The target is immunodominant antigen B from Staphylococcus, or possibly one domain of it: MNKIAKTFVAGSIVFGTALGISVSDEGVSHSEAQAATTPYYQYEGNAGNDPSFLLNEQFKNGIKYGKVTFNGVNVSARTVEGGKTTQKYDQTFSDYSKDDNIASNVNFSIKGNLTYEQVKDAYGKDLSKIKTPDKQPKGTGVYAYQSQNNGPTVFFEMKDGQVNEVNIGYGGYGG

The starting design is a 64-residue minibinder: SASGKKLSLAQFLQFILKKFGFPPDFIGIEKDDDDDDDDDDDDDDADKAVAKLIDALYKAYLAS

Here is the predicted structure of the unmutated complex.
Amino acid sequence: MNKIAKTFVAGSIVFGTALGISVSDEGVSHSEAQAATTPYYQYEGNAGNDPSFLLNEQFKNGIKYGKVTFNGVNVSARTVEGGKTTQKYDQTFSDYSKDDNIASNVNFSIKGNLTYEQVKDAYGKDLSKIKTPDKQPKGTGVYAYQSQNNGPTVFFEMKDGQVNEVNIGYGGYGG
Amino acid sequence: SASGKKLSLAQFLQFILKKFGFPPDFIGIEKDDDDDDDDDDDDDDADKAVAKLIDALYKAYLAS
Repeated sequence: MNKIAKTFVAGSIVFGTALGISVSDEGVSHSEAQAATTPYYQYEGNAGNDPSFLLNEQFKNGIKYGKVTFNGVNVSARTVEGGKTTQKYDQTFSDYSKDDNIASNVNFSIKGNLTYEQVKDAYGKDLSKIKTPDKQPKGTGVYAYQSQNNGPTVFFEMKDGQVNEVNIGYGGYGG
Repeated sequence: SASGKKLSLAQFLQFILKKFGFPPDFIGIEKDDDDDDDDDDDDDDADKAVAKLIDALYKAYLAS
């Protein structure tokens, strides 16, 4: 989205929000995406206790091509009607469909040690810090990896140089 | 959701992108904060507006 279009969209949201719109996770979307594919990276178990897999090149490759599963759930740009939030192990899946075994994103807290320096070393120039109204010190804020192949975005929520939470999933332009 | 659990900022960012159909680059980024040589006057007005909107929405969400 170019800067002119972004300004227009942001202005439209502000206008709509001034009318008292509440945020909710029960939205409905129709998906035209096709069926499941073979994953490039399959994670099993709790993710937050041993988060080092997030630094692994095979994991990054799975993100790049949008072929990652967590405990059998495919993180997918495709959503189906009636998707719900569910928890498996230490992971929260949004827009989860049991029948299709997909979710639009996965979220988990980091209980092990994962630092800003480790993430920056693994992701390099591909790691960006999300802009905020007030500038925050290095290692505090939300950092993102967005793959060039329309794979999911990985958000790393950090405080004082430590990653506290990770979200992996699809926003507006999925797949 | 009506579960009473509040989304984290990372979850909220992903939710907003999906709910409004925004592309991933809708959310502006800061300059690389490893390089303290440069000031941060490369401000994009559109990116600042989006950042303010998201911050206001998240604060309103947390207060709800």

All structures and binding effects described here are computed, and none has been measured.

The binder's first helix lies against the target's strands, with binder L13 and Q14 meeting a surface that includes target V142, F155 and N167. A long binder loop follows, pairing its backbone with target K129 and K131 before running into a string of aspartates. The second helix touches target K131 to P133 and a helical stretch from target K3 to V14. Each variant is made from the working design, the best so far, and edits always name binder residues.

The first edit is A51F, and on this prediction it would make binding far weaker. In the second helix, A51 rests against target K131 and T132. With phenylalanine there, the binder can no longer be placed reliably on the target. A likely reason is that the space suits a methyl group and cannot take an aromatic ring.

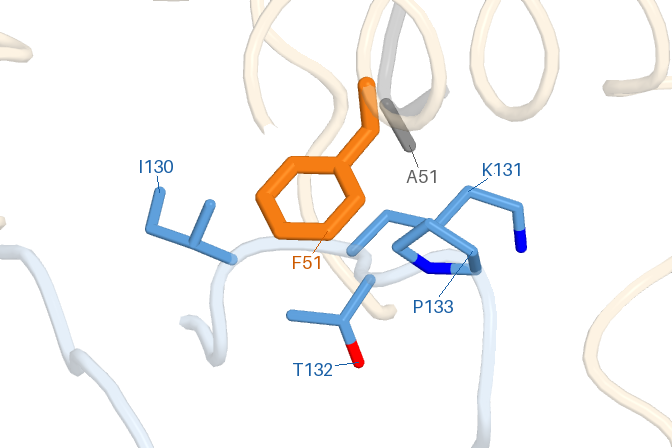
A51F laid onto the earlier pose, with the old side chain in gray, the new one in orange and target I130 to P133 in blue. Each close-up shows one of several predicted models, with close polar atoms joined by dashes; some don't hold up in repeat predictions, and the text doesn't count them.

With F12Q+E30Q+D33E, the modelled association seems to deteriorate sharply, and no dependable complex forms. Neither F12 in the first helix nor D33 in the loop has a steady target contact, whereas E30 makes a salt bridge with target K131 and hydrogen bonds to the backbone of target K129 and T132. Glutamine lacks the charge for that bridge, a plausible cause, though the joint edits leave the blame unassigned.

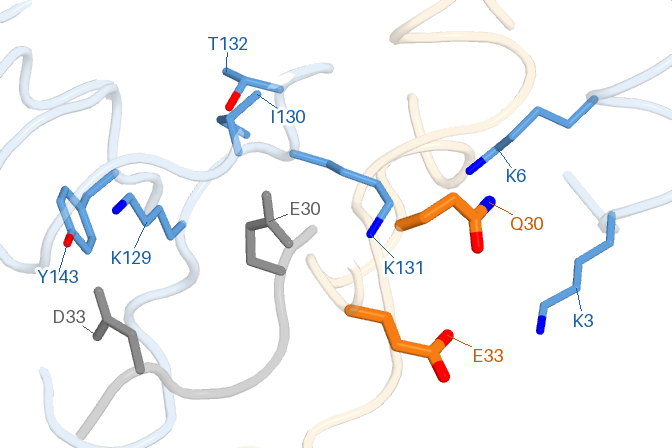
E30Q and D33E laid onto the earlier pose, with target K129, K131, T132 and Y143.

G28R leaves the design a much weaker predicted binder. Loop residue G28 forms a backbone hydrogen bond with target K131, and the arginine variant has no convincing fit. Glycine may offer a compactness or backbone freedom that this spot needs, and a positive charge beside a target lysine could add repulsion.

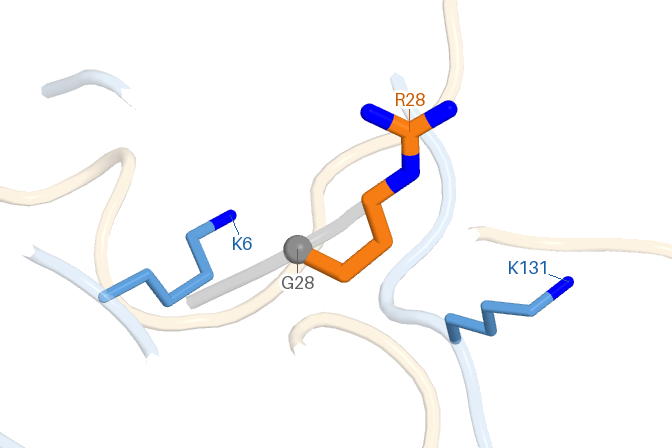
G28R with target K6 and K131.

The Q14Y variant is predicted to bind the target far worse. From the first helix, Q14 lies against target N105 and F155 and hydrogen bonds to target N167 and the backbone of target G169. Tyrosine leaves the binder's placement uncertain, perhaps because it is too large and puts its polar group beyond those partners.

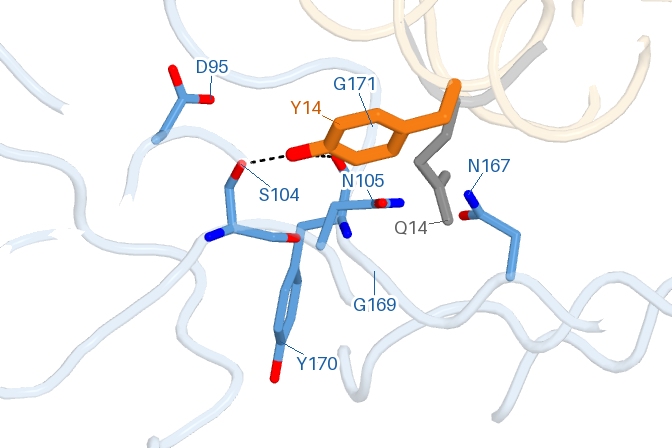
Q14Y with target D95, S104, N105, N167 and G169 to G171.

In silico, the L13R variant's affinity falls steeply relative to the working design. L13, also in the first helix, sits in a hydrophobic patch made of target I130, V142 and F155. Arginine yields no trustworthy complex, presumably because burying a charge among nonpolar side chains is costly. The starting sequence remains the working design.

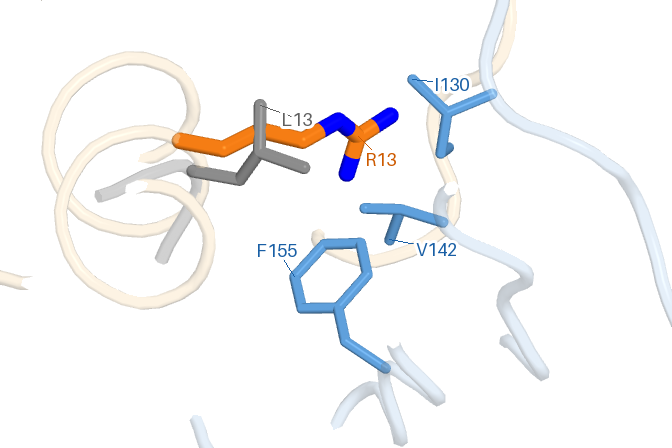
L13R laid onto the earlier pose, with target I130, V142 and F155.

Now Q14H versus the working design: the variant is predicted to bind tighter. Histidine keeps glutamine's hydrogen bonds to target N167 and G169 and its contact with target F155, while the remaining packing moves from target N105 and N167 to T153 and Y170. Its compact ring seems to add a flat surface without sacrificing polar reach. Elsewhere, binder S8 trades its hydrogen bond to target E165 for simple contact, and binder L13 loses target I130. Q14H is carried forward.

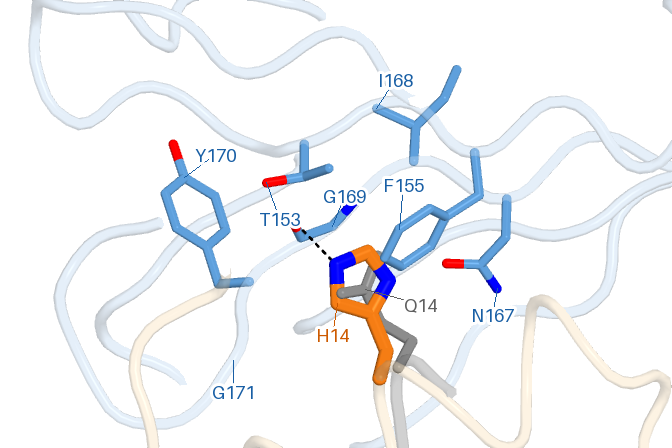
Q14H with target T153, F155 and N167 to G171.

On this prediction, K18R would make binding stronger. In the first helix, K18 only leans on target S104 and G171. Arginine keeps that packing and adds a salt bridge with target D95, contact with target Y170, and hydrogen bonds to target T79 and the backbone of target G171. Since the charge is unchanged, the gain probably comes from the reach and multiple donors of the guanidinium group. Binder P24 loses touch with target Q146. K18R joins the working design.

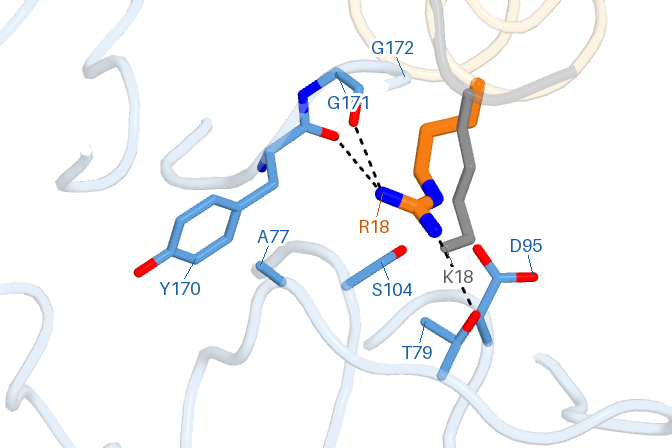
K18R with target T79, D95, S104, Y170 and G171.

With L7M+D33E+S64Q, the computed association seems to improve. Binder positions 7 and 64 make no lasting target contact before or after. D33 only grazes target K138, while E33 settles against it, forms a salt bridge with target K129 and hydrogen bonds to target Y143. Binder P24 also regains target Q146. Glutamate's extra methylene plausibly brings the charge within range, but no variant tests D33E alone. All three edits are kept.

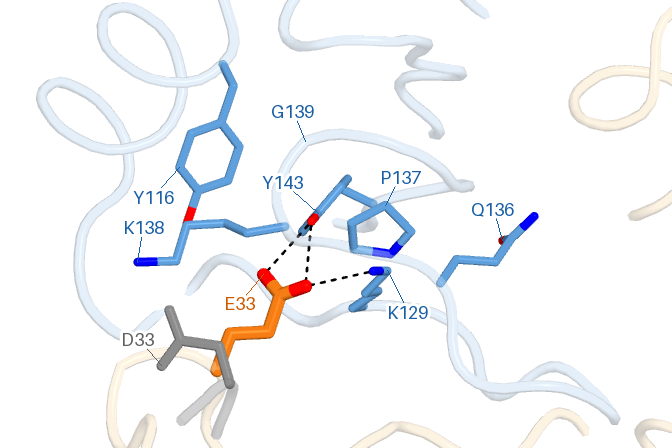
D33E with target K129, K138 and Y143.

Q11W+D34S+V50I leaves the design a far weaker binder in the prediction, with no well-defined position on the target. Beforehand, Q11 in the first helix touches target N107, loop residue D34 forms a salt bridge with target K138, and V50 in the second helix brushes target K6 and A10. Tryptophan's bulk, the lost charge or crowding by isoleucine could each contribute.

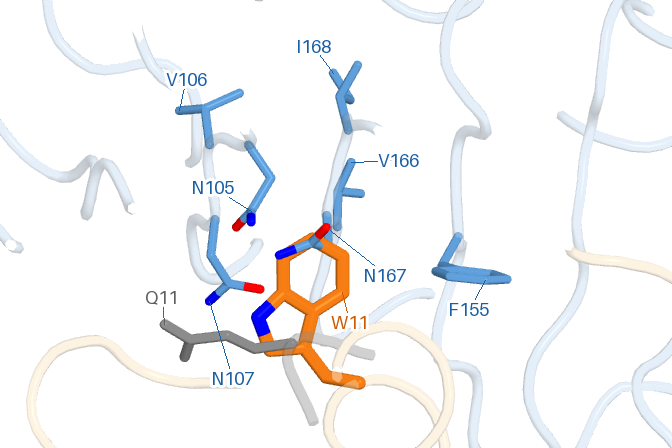
Q11W laid onto the earlier pose, with target N105, N107, F155 and N167.

The H14N variant is expected to bind the target much worse. Asparagine touches and hydrogen bonds to target N105, but gives up histidine's bonds to target N167 and G169 and its packing against target T153, F155 and Y170. Binder R18 also slips off target S104, among other shifts. Size appears decisive at binder position 14: asparagine seems too short and tyrosine too large, while glutamine and histidine span the gap.

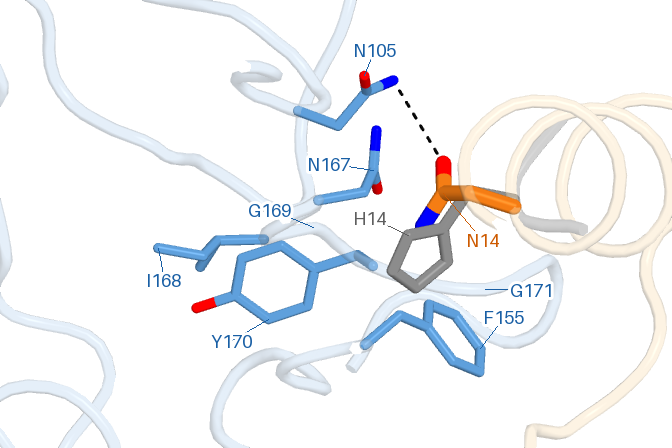
H14N with target N105, F155 and N167 to G171.

In silico, the F15Y variant's affinity is on par with the working design. Neither ring at this first-helix position holds a steady target contact, so the added hydroxyl apparently has little to offer. Binder F26 loses its contact with target K6, and binder L53 with target A10, at no evident cost. The edit is not kept.

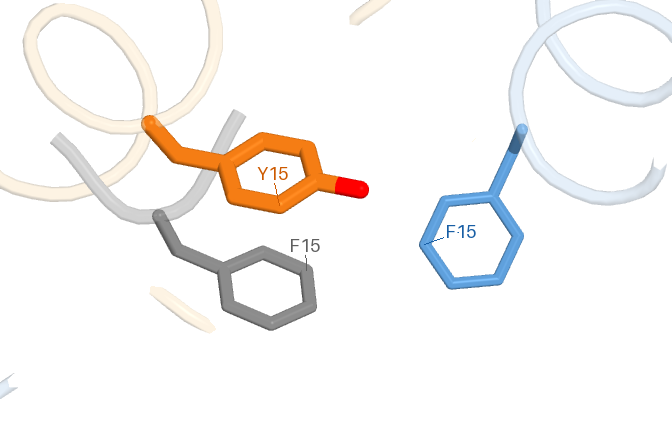
The binder's F15Y edit with the target's own F15.

Next, Q11L+E33L+D55V versus the working design: the variant is predicted to bind far more weakly, and its placement becomes unreliable. Q11 had touched target N107, D55 in the second helix had touched target P133, and E33 had bonded to target K129 and Y143. Nonpolar replacements cannot form salt bridges or side-chain hydrogen bonds, which makes E33L a reasonable suspect, although its effect cannot be separated from the others.

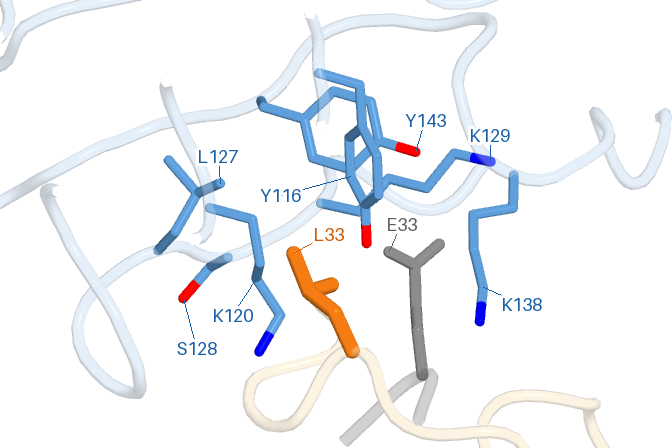
E33L with target Y116, K129, K138 and Y143.

On this prediction, A2I would make little difference to binding. Near the binder's N terminus, A2 has no regular partner, while isoleucine reaches target T85 and T86. Binder F26 again loses target K6. A new contact on a probably mobile tail may gain too little to pay for holding it still. The working design keeps alanine.

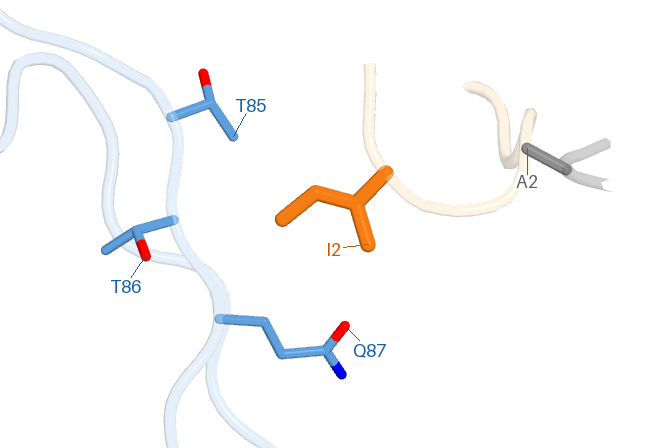
A2I with target T85, T86 and Q87, the old binder laid onto the new pose.

With I29D, the modelled association seems to deteriorate greatly. I29 rests on target S128, between the loop residues that pair with the target's backbone. Aspartate loses that contact and only skims target K131. The binder shifts, and its F22 and F26 both come away from target V9. Isoleucine may hold the loop in register, a job that an extra negative charge apparently cannot do, even near lysines.

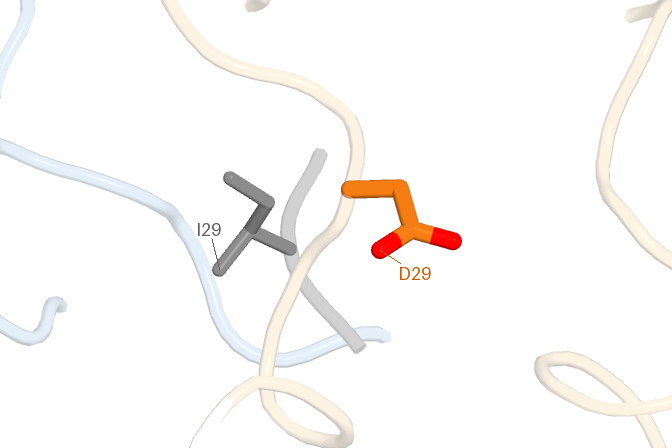
I29D, with the old binder laid onto the new pose.

G28Q leaves the design a weaker predicted binder. Glutamine preserves the backbone hydrogen bond with target K131 and even adds packing there. However, binder F20, F22 and F26 lose their contacts with target I13, V9 and K6, respectively. Together with G28R, this suggests that a long side chain here disturbs the loop even when it carries no charge.

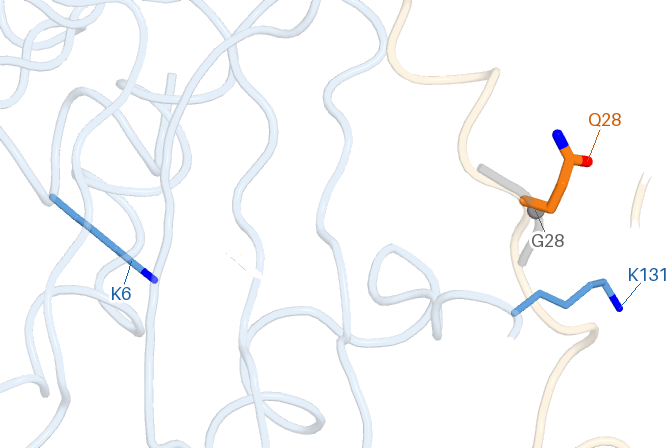
G28Q with target K6 and K131.

The K5N+L9Y+F22H variant is computed to bind the target worse. Binder position 5 has no stable contact either way, and Y9 in the first helix repeats leucine's contacts with target V142 and E157. In the loop, H22 keeps the backbone hydrogen bond to target G172 but loses phenylalanine's packing against target M1, V9 and I13. A smaller, more polar ring may suit that hydrophobic patch poorly, though F22H is not tested alone.

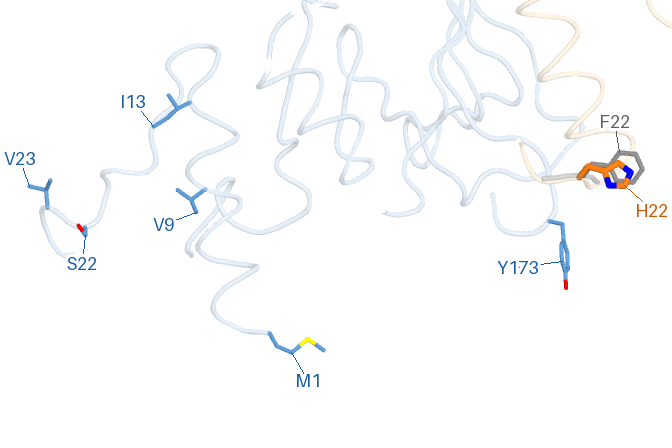
F22H with target M1, V9, I13, V23 and Y173.

In silico, the G21Y variant's affinity is about level with the working design. Loop residue G21 makes only glancing contact with target V23, G172 and Y173, whereas tyrosine lies against target V28 and Y173. There seems to be room for a ring, but the contacts do not explain why it brings no gain. Glycine stays.

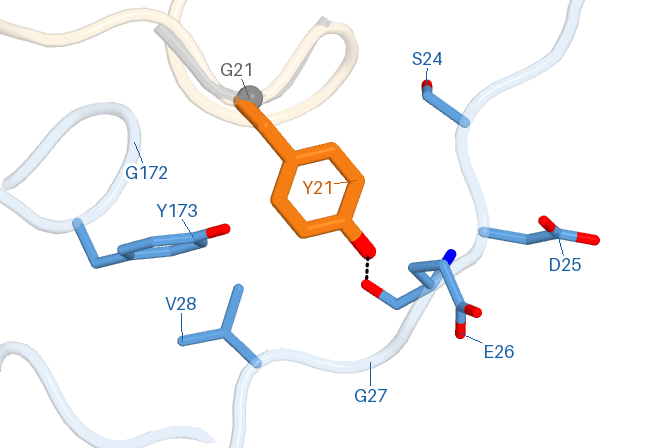
G21Y with target S24 to V28, G172 and Y173.

The best design overall carries L7M+Q14H+K18R+D33E+S64Q. Its interface is modelled with confidence, and it is predicted to bind far better than the starting design.

Its sequence is: SASGKKMSLAQFLHFILRKFGFPPDFIGIEKDEDDDDDDDDDDDDADKAVAKLIDALYKAYLAQ

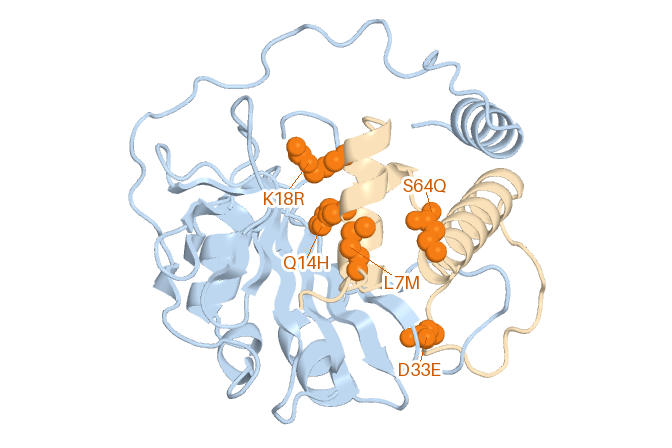
The final complex, with the target in pale blue, the binder in pale orange and the side chains that differ from the start as orange spheres.

Against this target's strands, the predictions favor a binder helix that combines hydrophobic packing with polar groups of suitable reach. Binder position 13 favors leucine over arginine against target V142 and F155. Position 14 does best with histidine, which packs while bonding to target N167 and G169, and position 18 with arginine, which reaches target D95.

In the binder's loop, the predictions favor glycine at 28 and isoleucine at 29, where the chain runs along target S128 to K131. With less certainty, because the edits come in groups, they favor phenylalanine at 22 against target M1, V9 and I13, and acidic E30, E33 and D34 facing target K131, K129 and K138. In the second helix, they favor a small residue at 51.

The changes to avoid are bulk at binder positions 28 and 51, a charge in place of L13 or I29, a much larger or shorter side chain at 14, and probably the removal of acids that pair with target lysines. The edits tried at binder positions 2, 15 and 21 are tolerated but bring no predicted benefit, even where they add contact.